Nanobody design against a BrnT family toxin

The target is a BrnT family toxin, from a bacterial toxin-antitoxin system. The site combines its N-terminal strand, an adjoining hydrophobic patch and a polar helical surface.

Target sequence: MRFTWNDKKRQTNLRDHRVDFADAVGVFFDDCALTTEDVDAEGEQRLVTMGRDFLDRVLIVVYTERGGDEIRLISARKASPGERKAYAGGANP

Starting nanobody sequence: QVQLVESGGGLVQPGGSLRLSCAASGFTFDDYYMNWVRQPPGKGLEWVSGIHPTVDAEVYADSVEGRFTIIRDNDKKMVYLQMTSLKTEDTAVYYCAKDKEGGGLIYLDYLDHEGQGTQVTVSS

The two are predicted to dock like this:
């Protein structure tokens, strides 16, 4: 799988949310991840995945899919306590 | 002693292709994100691409996406960068770099590049 992002956004996301996009990529390899579709304020469709990153944190990752097996990360943040509870309920086999 | 030895650079025309290699030794290769970084003439280091040690995760800067492919061989302790559709702005010394903590793509200052690099020159 190939992952891309805006390099400036990677830097501001790390500064503002303390999450590096490179670690956030790990959510796409979490078999227990939960994905939903969202629409931003400009009407563009985006995907939202909640899952564990490479550092074993539960994150909320906003992204788009592009052709050729490419995922473009838009933002990533740590899940709230309520979101982590939902993840734990959904991750139960 | 960590050693990273880059090779495969050269002079190429715009639109051309090159394949860079990085031979790694002196550390547990399978524990590390491996990266390519580059230094254009008169400029600082610029991150290019990274690859996760065990899962199928390849990451690319916008400037190279669709043109470059990073490849990892854990058995041979090698990282490659397949470059196609080369542009004059790709001219740089290319280094391979390792990082362990948190994927290691966070800051260029965290990337451990100890090789002499390999020169890529794209010119008409």
């Amino acid at each position: 799988m190939r992952f891309t992002w805006n390099d400036k956004k990677r830097q501001t996301n790390l500064r503002d949310h303390r999450v590096d996009f490179a670690d956030a990529v790990g959510v796409f390899f979490d078999d227990c991840a939960l994905t939903t579709e969202d629409v931003d304020a400009e009407g563009e469709q985006r995907l939202v995945t909640m899952g564990r990153d490479f550092l074993d944190r539960v994150l909320i990752v906003v992204y788009t899919e592009r052709g050729g097996d490419e995922i473009r990360l838009i933002s990533a943040r740590k899940a709230s306590p309520g979101e982590r509870k939902a993840y734990a309920g959904g991750a139960n086999p | 002693q960590v050693q990273l030895v880059e090779s495969g650079g050269g002079l190429v025309q715009p639109g051309g292709s090159l394949r860079l290699s990085c031979a790694a030794s002196g550390f547990t290769f399978d524990d590390y994100y491996m990266n390519w970084v580059r230094q254009p003439p008169g400029k600082g280091l610029e991150w290019v691409s990274g690859i996760h040690p065990t899962v199928d995760a390849e990451v690319y800067a916008d400037s190279v996406e669709g043109r470059f492919t990073i490849i990892r061989d854990n058995d041979k302790k090698m990282v490659y960068l397949q470059m196609t559709s080369l542009k004059t702005e790709d001219t740089a010394v290319y280094y391979c770099a390792k990082d362990k903590e948190g994927g290691g793509l966070i800051y260029l200052d965290y990337l451990d590049h100890e090789g002499q690099g390999t020169q890529v020159t794209v010119s008409s």

Numbering runs sequentially along each chain, without an antibody scheme. All structures and changes in binding are predictions, not measurements. Each step is compared with the reference, the best design so far.

At the outset, binder Asp56, Glu58 and Tyr60 pair through their backbones with the target's first strand. Binder Asp62 and Glu65 form salt bridges with target Arg72 and Arg2, respectively.

Step 1, V59Y in the strand following CDR2, is predicted to strengthen binding greatly. Valine touches target Phe3 and Trp5. Tyrosine keeps these contacts, reaches target Ala22 and Val25, and hydrogen bonds to the Ala22 backbone. The ring probably fills hydrophobic space that valine leaves open, outweighing the loss of packing between binder Tyr33 and target Phe54. This variant becomes the reference.

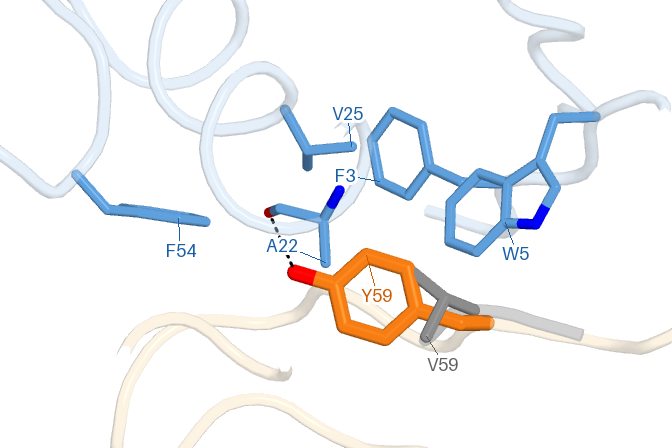
V59Y, with the old side chain gray, the new one orange, and target Phe3, Trp5, Ala22 and Val25 blue. The close-ups each come from a single predicted structure, whose polar contacts are dashed; some don't hold up in repeat predictions, and the text doesn't count them.

Step 2 combines H52L and E58L, around CDR2, and gives a much poorer predicted binder. His52 rests against target Phe54, while Glu58 pairs with the backbone of target Met1 and Phe3. The variant cannot be placed reliably, so its contacts are unknown, and neither replacement can be blamed separately.

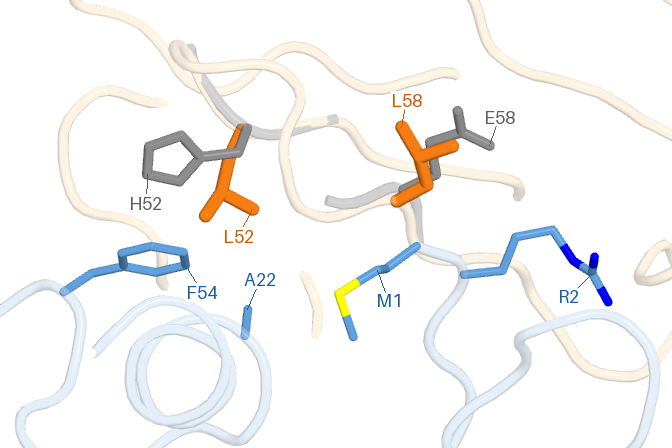
H52L and E58L overlaid on the reference pose, near target Met1, Arg2 and Phe54.

Step 3, Y33D in CDR1 with Y107P in CDR3, comes out far behind in the prediction. Tyr33 only grazes target Ala22, Asp23 and Phe54, and Tyr107 brushes target Leu14. Such light contacts do not explain the result, and no dependable complex emerges. Repulsion from Asp23 or a loop distorted by proline might contribute.

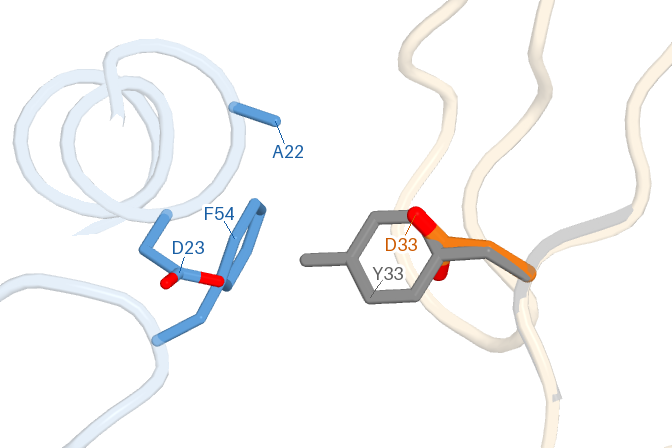
Y33D on the reference pose, beside target Ala22, Asp23 and Phe54.

Step 4, D56T in CDR2, leaves predicted binding about the same. Threonine keeps the backbone pairing with target Met1 but loses aspartate's additional hydrogen bond to it, suggesting that the main chain matters most here. The reference retains Asp56.

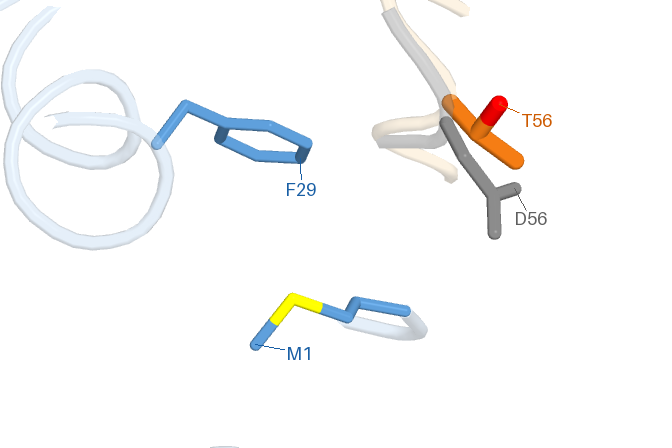
D56T with target Met1 and Phe29.

Step 5, H52R, is predicted to impair binding severely. The compact histidine ring against target Phe54 gives way to a long, charged chain that may fit this hydrophobic spot poorly. The model settles on no clear arrangement.

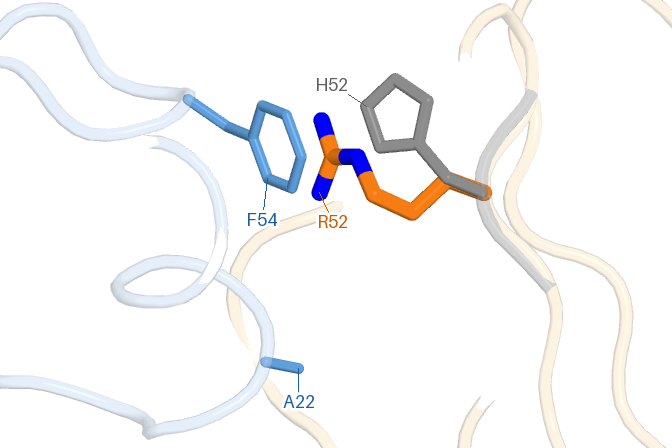
H52R on the reference pose, near target Ala22 and Phe54.

Step 6 pairs Y33F with G103D in CDR3, and predicted binding weakens sharply. The lightly engaged Tyr33 loses its hydroxyl, and Gly103, whose backbone hydrogen bonds to target Arg10, gains a charged side chain. The loop may need glycine's flexibility, but the effects are not separated and the new contacts are uncertain.

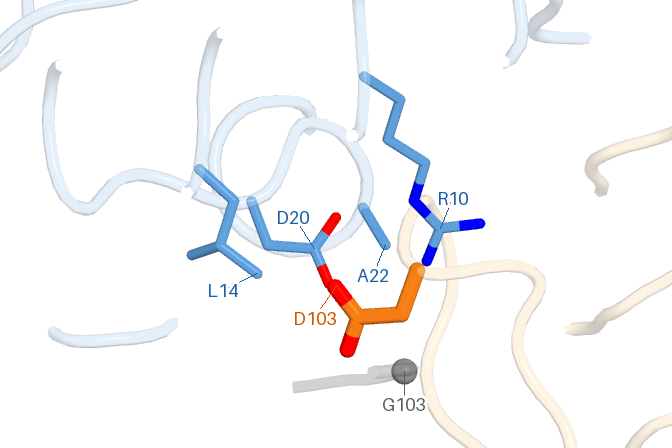
G103D on the reference pose, among target Arg10, Leu14 and Asp20.

Step 7, V55W in CDR2, makes a far poorer predicted binder. Valine nestles against target Phe29 and Phe54. Tryptophan is also hydrophobic but probably too bulky there, though no trustworthy structure is available to confirm this.

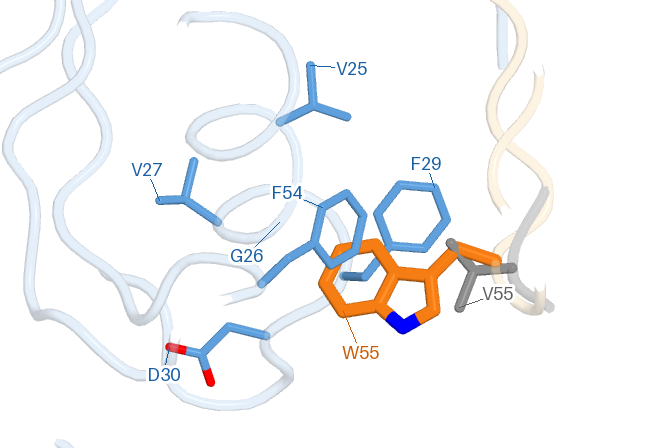
V55W on the reference pose, facing target Val25, Phe29 and Phe54.

In step 8, H52F falls far behind in the prediction. Phenylalanine could in principle preserve histidine's ring contact with target Phe54, yet the binder finds no convincing placement. Aromatic character alone seems insufficient.

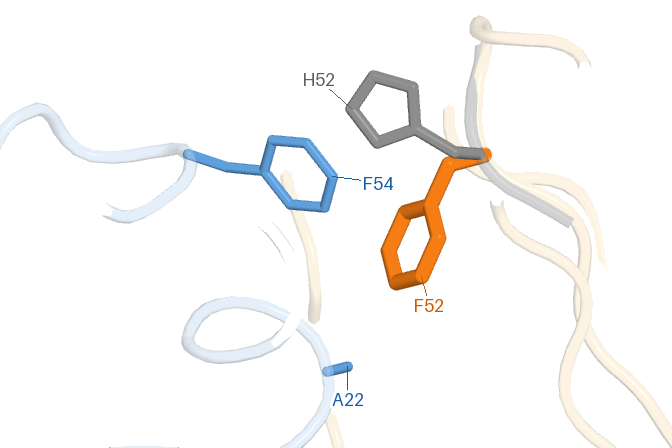
H52F on the reference pose, beside target Ala22 and Phe54.

Step 9, H52M, is predicted to weaken binding greatly. A flexible hydrophobic chain in place of the ring next to target Phe54 also leaves the complex unresolved. Taken with arginine and phenylalanine, this suggests that histidine's particular size and polarity matter.

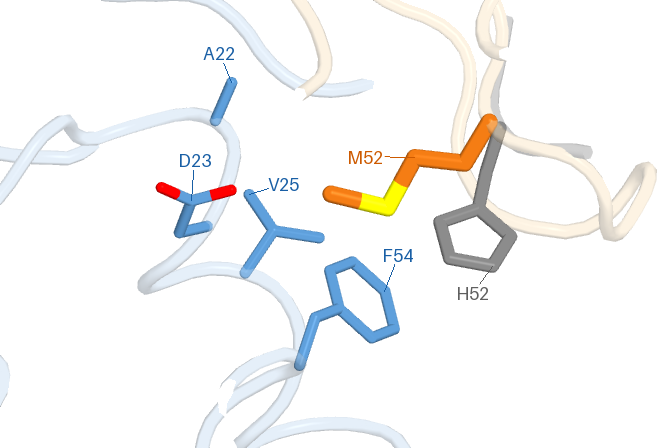
H52M on the reference pose, with target Ala22, Val25 and Phe54.

Step 10, L105E in CDR3, yields a much poorer predicted binder. Leucine has no persistent target contact, and the variant's position is uncertain, so contacts offer no explanation. An acid near target Asp7 may be unfavorable.

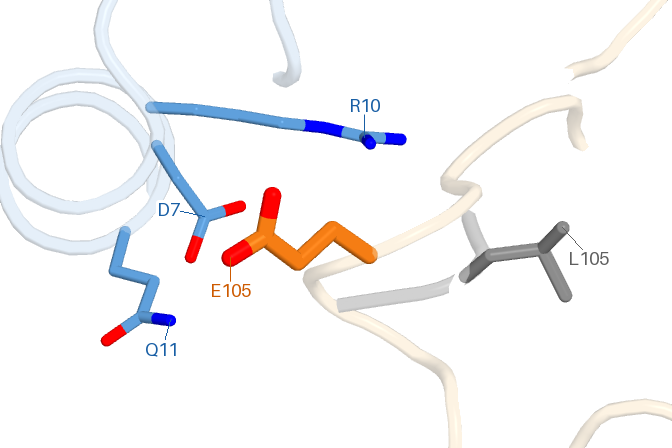
L105E on the reference pose, near target Asp7, Arg10 and Gln11.

With A57I in CDR2, step 11 is predicted to impair binding heavily. Alanine's methyl group lies against target Phe3 and Phe29, within the paired stretch of backbone. Isoleucine's contacts cannot be assigned with confidence, but its bulk plausibly pushes the strands apart.

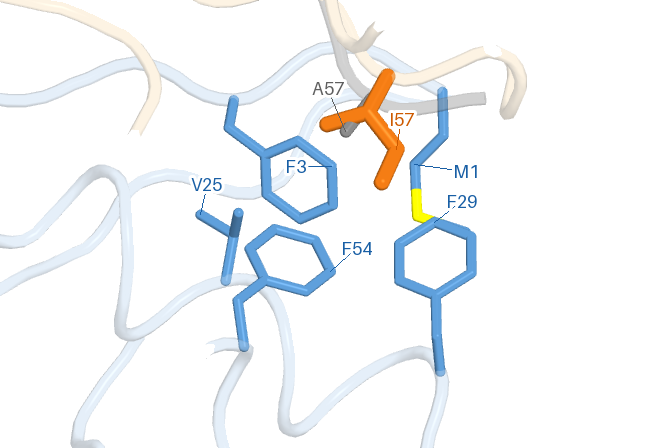
A57I with target Met1, Phe3 and Phe29.

Step 12, A57P, comes out far behind in the prediction. No reliable model shows whether alanine's contacts with target Phe3 and Phe29 survive. Proline restricts the backbone and may disrupt the strand pairing on either side.

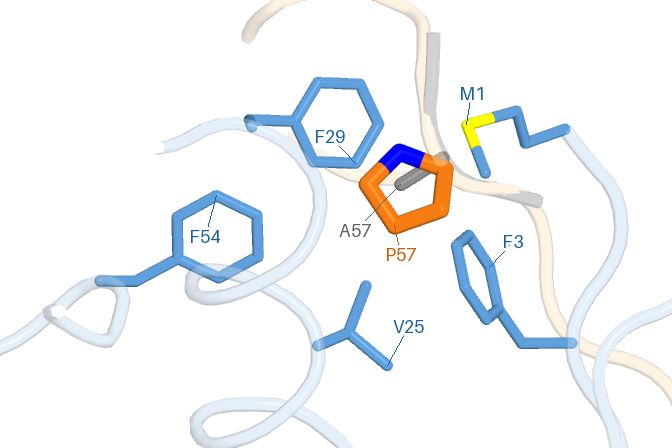
A57P on the reference pose, by target Met1, Phe3 and Phe29.

Step 13, L105Y, is predicted to improve binding. Where leucine has no lasting partner, tyrosine lies against target Asp7, Arg10 and Gln11, and the backbone of binder Gly103 gains a hydrogen bond to target Asp20. A broad ring with a polar tip probably suits this polar helix. The reference now carries V59Y and L105Y.

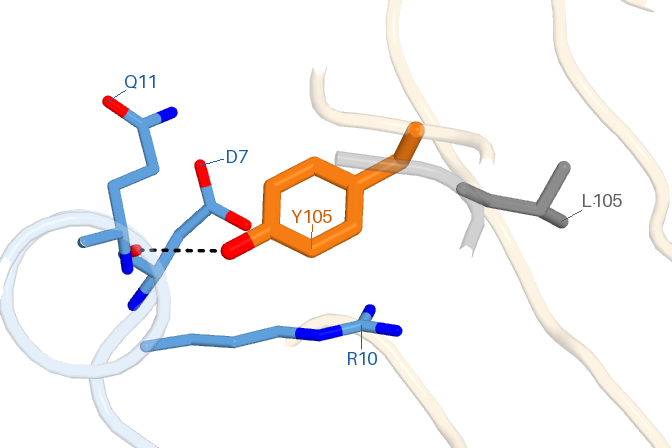
L105Y with target Asp7, Arg10 and Gln11.

Step 14 joins A57V to Y105Q and is a far poorer predicted binder. It enlarges the side chain facing target Phe3 and Phe29 and removes the ring from target Asp7, Arg10 and Gln11. Either replacement could be responsible, and the modelled complex is too uncertain to interpret.

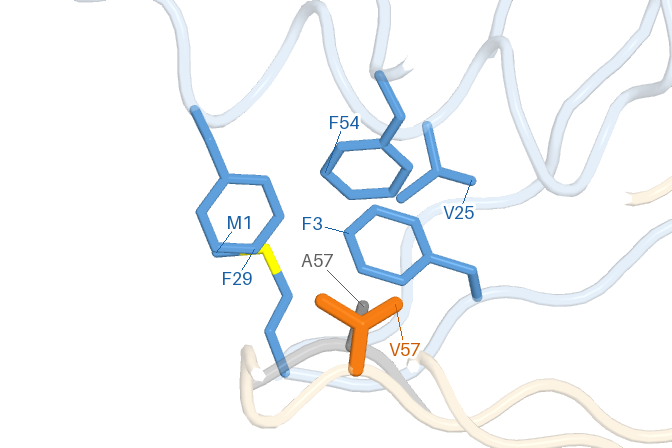
A57V with target Phe3, Val25 and Phe29.

In step 15, Y33S comes out about level in the prediction. Serine gives up the hydrogen bond that Tyr33 now makes to target Asp23 and finds no steady partner. CDR3 loses contacts with target Arg10, Leu14 and Asp20, but binder Tyr105 and Tyr107 gain hydrogen bonds to target Arg18 and Asp7, respectively, perhaps compensating. The reference keeps Tyr33.

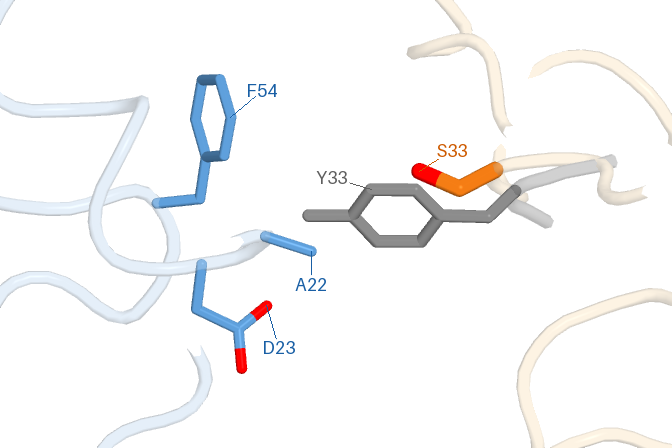
Y33S with target Ala22, Asp23 and Phe54.

Step 16, Y59W together with E101G in CDR3, is predicted to strengthen binding greatly. Tryptophan keeps tyrosine's packing against target Phe3, Trp5, Ala22 and Val25 but lacks the hydrogen bond to Ala22. Position 101 only skims target Asp23, before and after. Binder Tyr33, Glu58 and Tyr105 gain packing against target Phe54, Arg2 and Asp20, respectively, while binder Gly103 loses its bond to Asp20. The larger ring may fill the patch better, and glycine may relieve repulsion from Asp23, but neither replacement is tested alone. Both are kept.

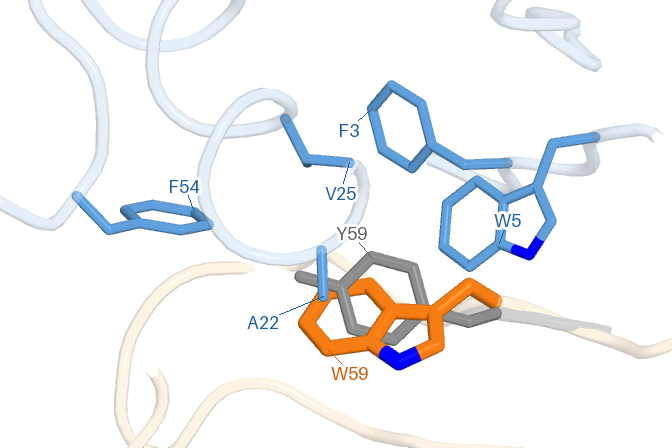
Y59W with target Phe3, Trp5, Ala22 and Val25.

The best design overall carries V59W, E101G and L105Y. It is a far better predicted binder than the starting nanobody, and its interface is modelled with confidence.

Final sequence: QVQLVESGGGLVQPGGSLRLSCAASGFTFDDYYMNWVRQPPGKGLEWVSGIHPTVDAEWYADSVEGRFTIIRDNDKKMVYLQMTSLKTEDTAVYYCAKDKGGGGYIYLDYLDHEGQGTQVTVSS

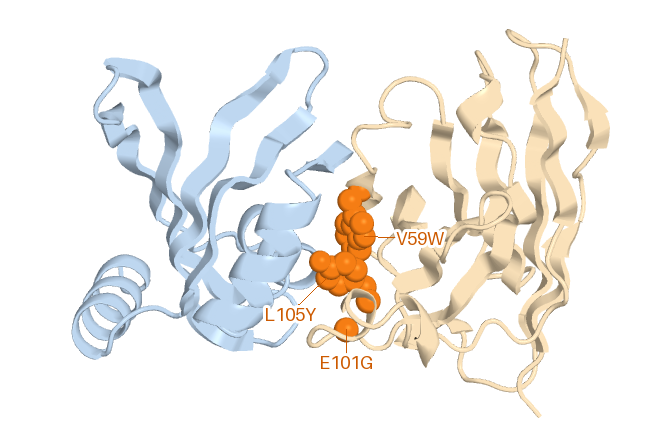
The final complex, with the target pale blue, the binder pale orange and side chains that differ from the start as orange spheres.

The predictions favor a binder that pairs with the target's first strand through the backbone of positions 56, 58 and 60, with acids at 62 and 65 facing target arginines. They favor a large aromatic at 59 against target Phe3, Trp5, Ala22 and Val25, and tyrosine at 105 along the polar helix. Glycine at 101 is supported only alongside Trp59, while threonine at 56 and serine at 33 are tolerated.

Around target Phe29 and Phe54, the predictions favor keeping the binder's compact His52, Val55 and Ala57. The changes to avoid are replacing His52, adding bulk at 55 or 57, putting proline at 57 and placing glutamate at 105.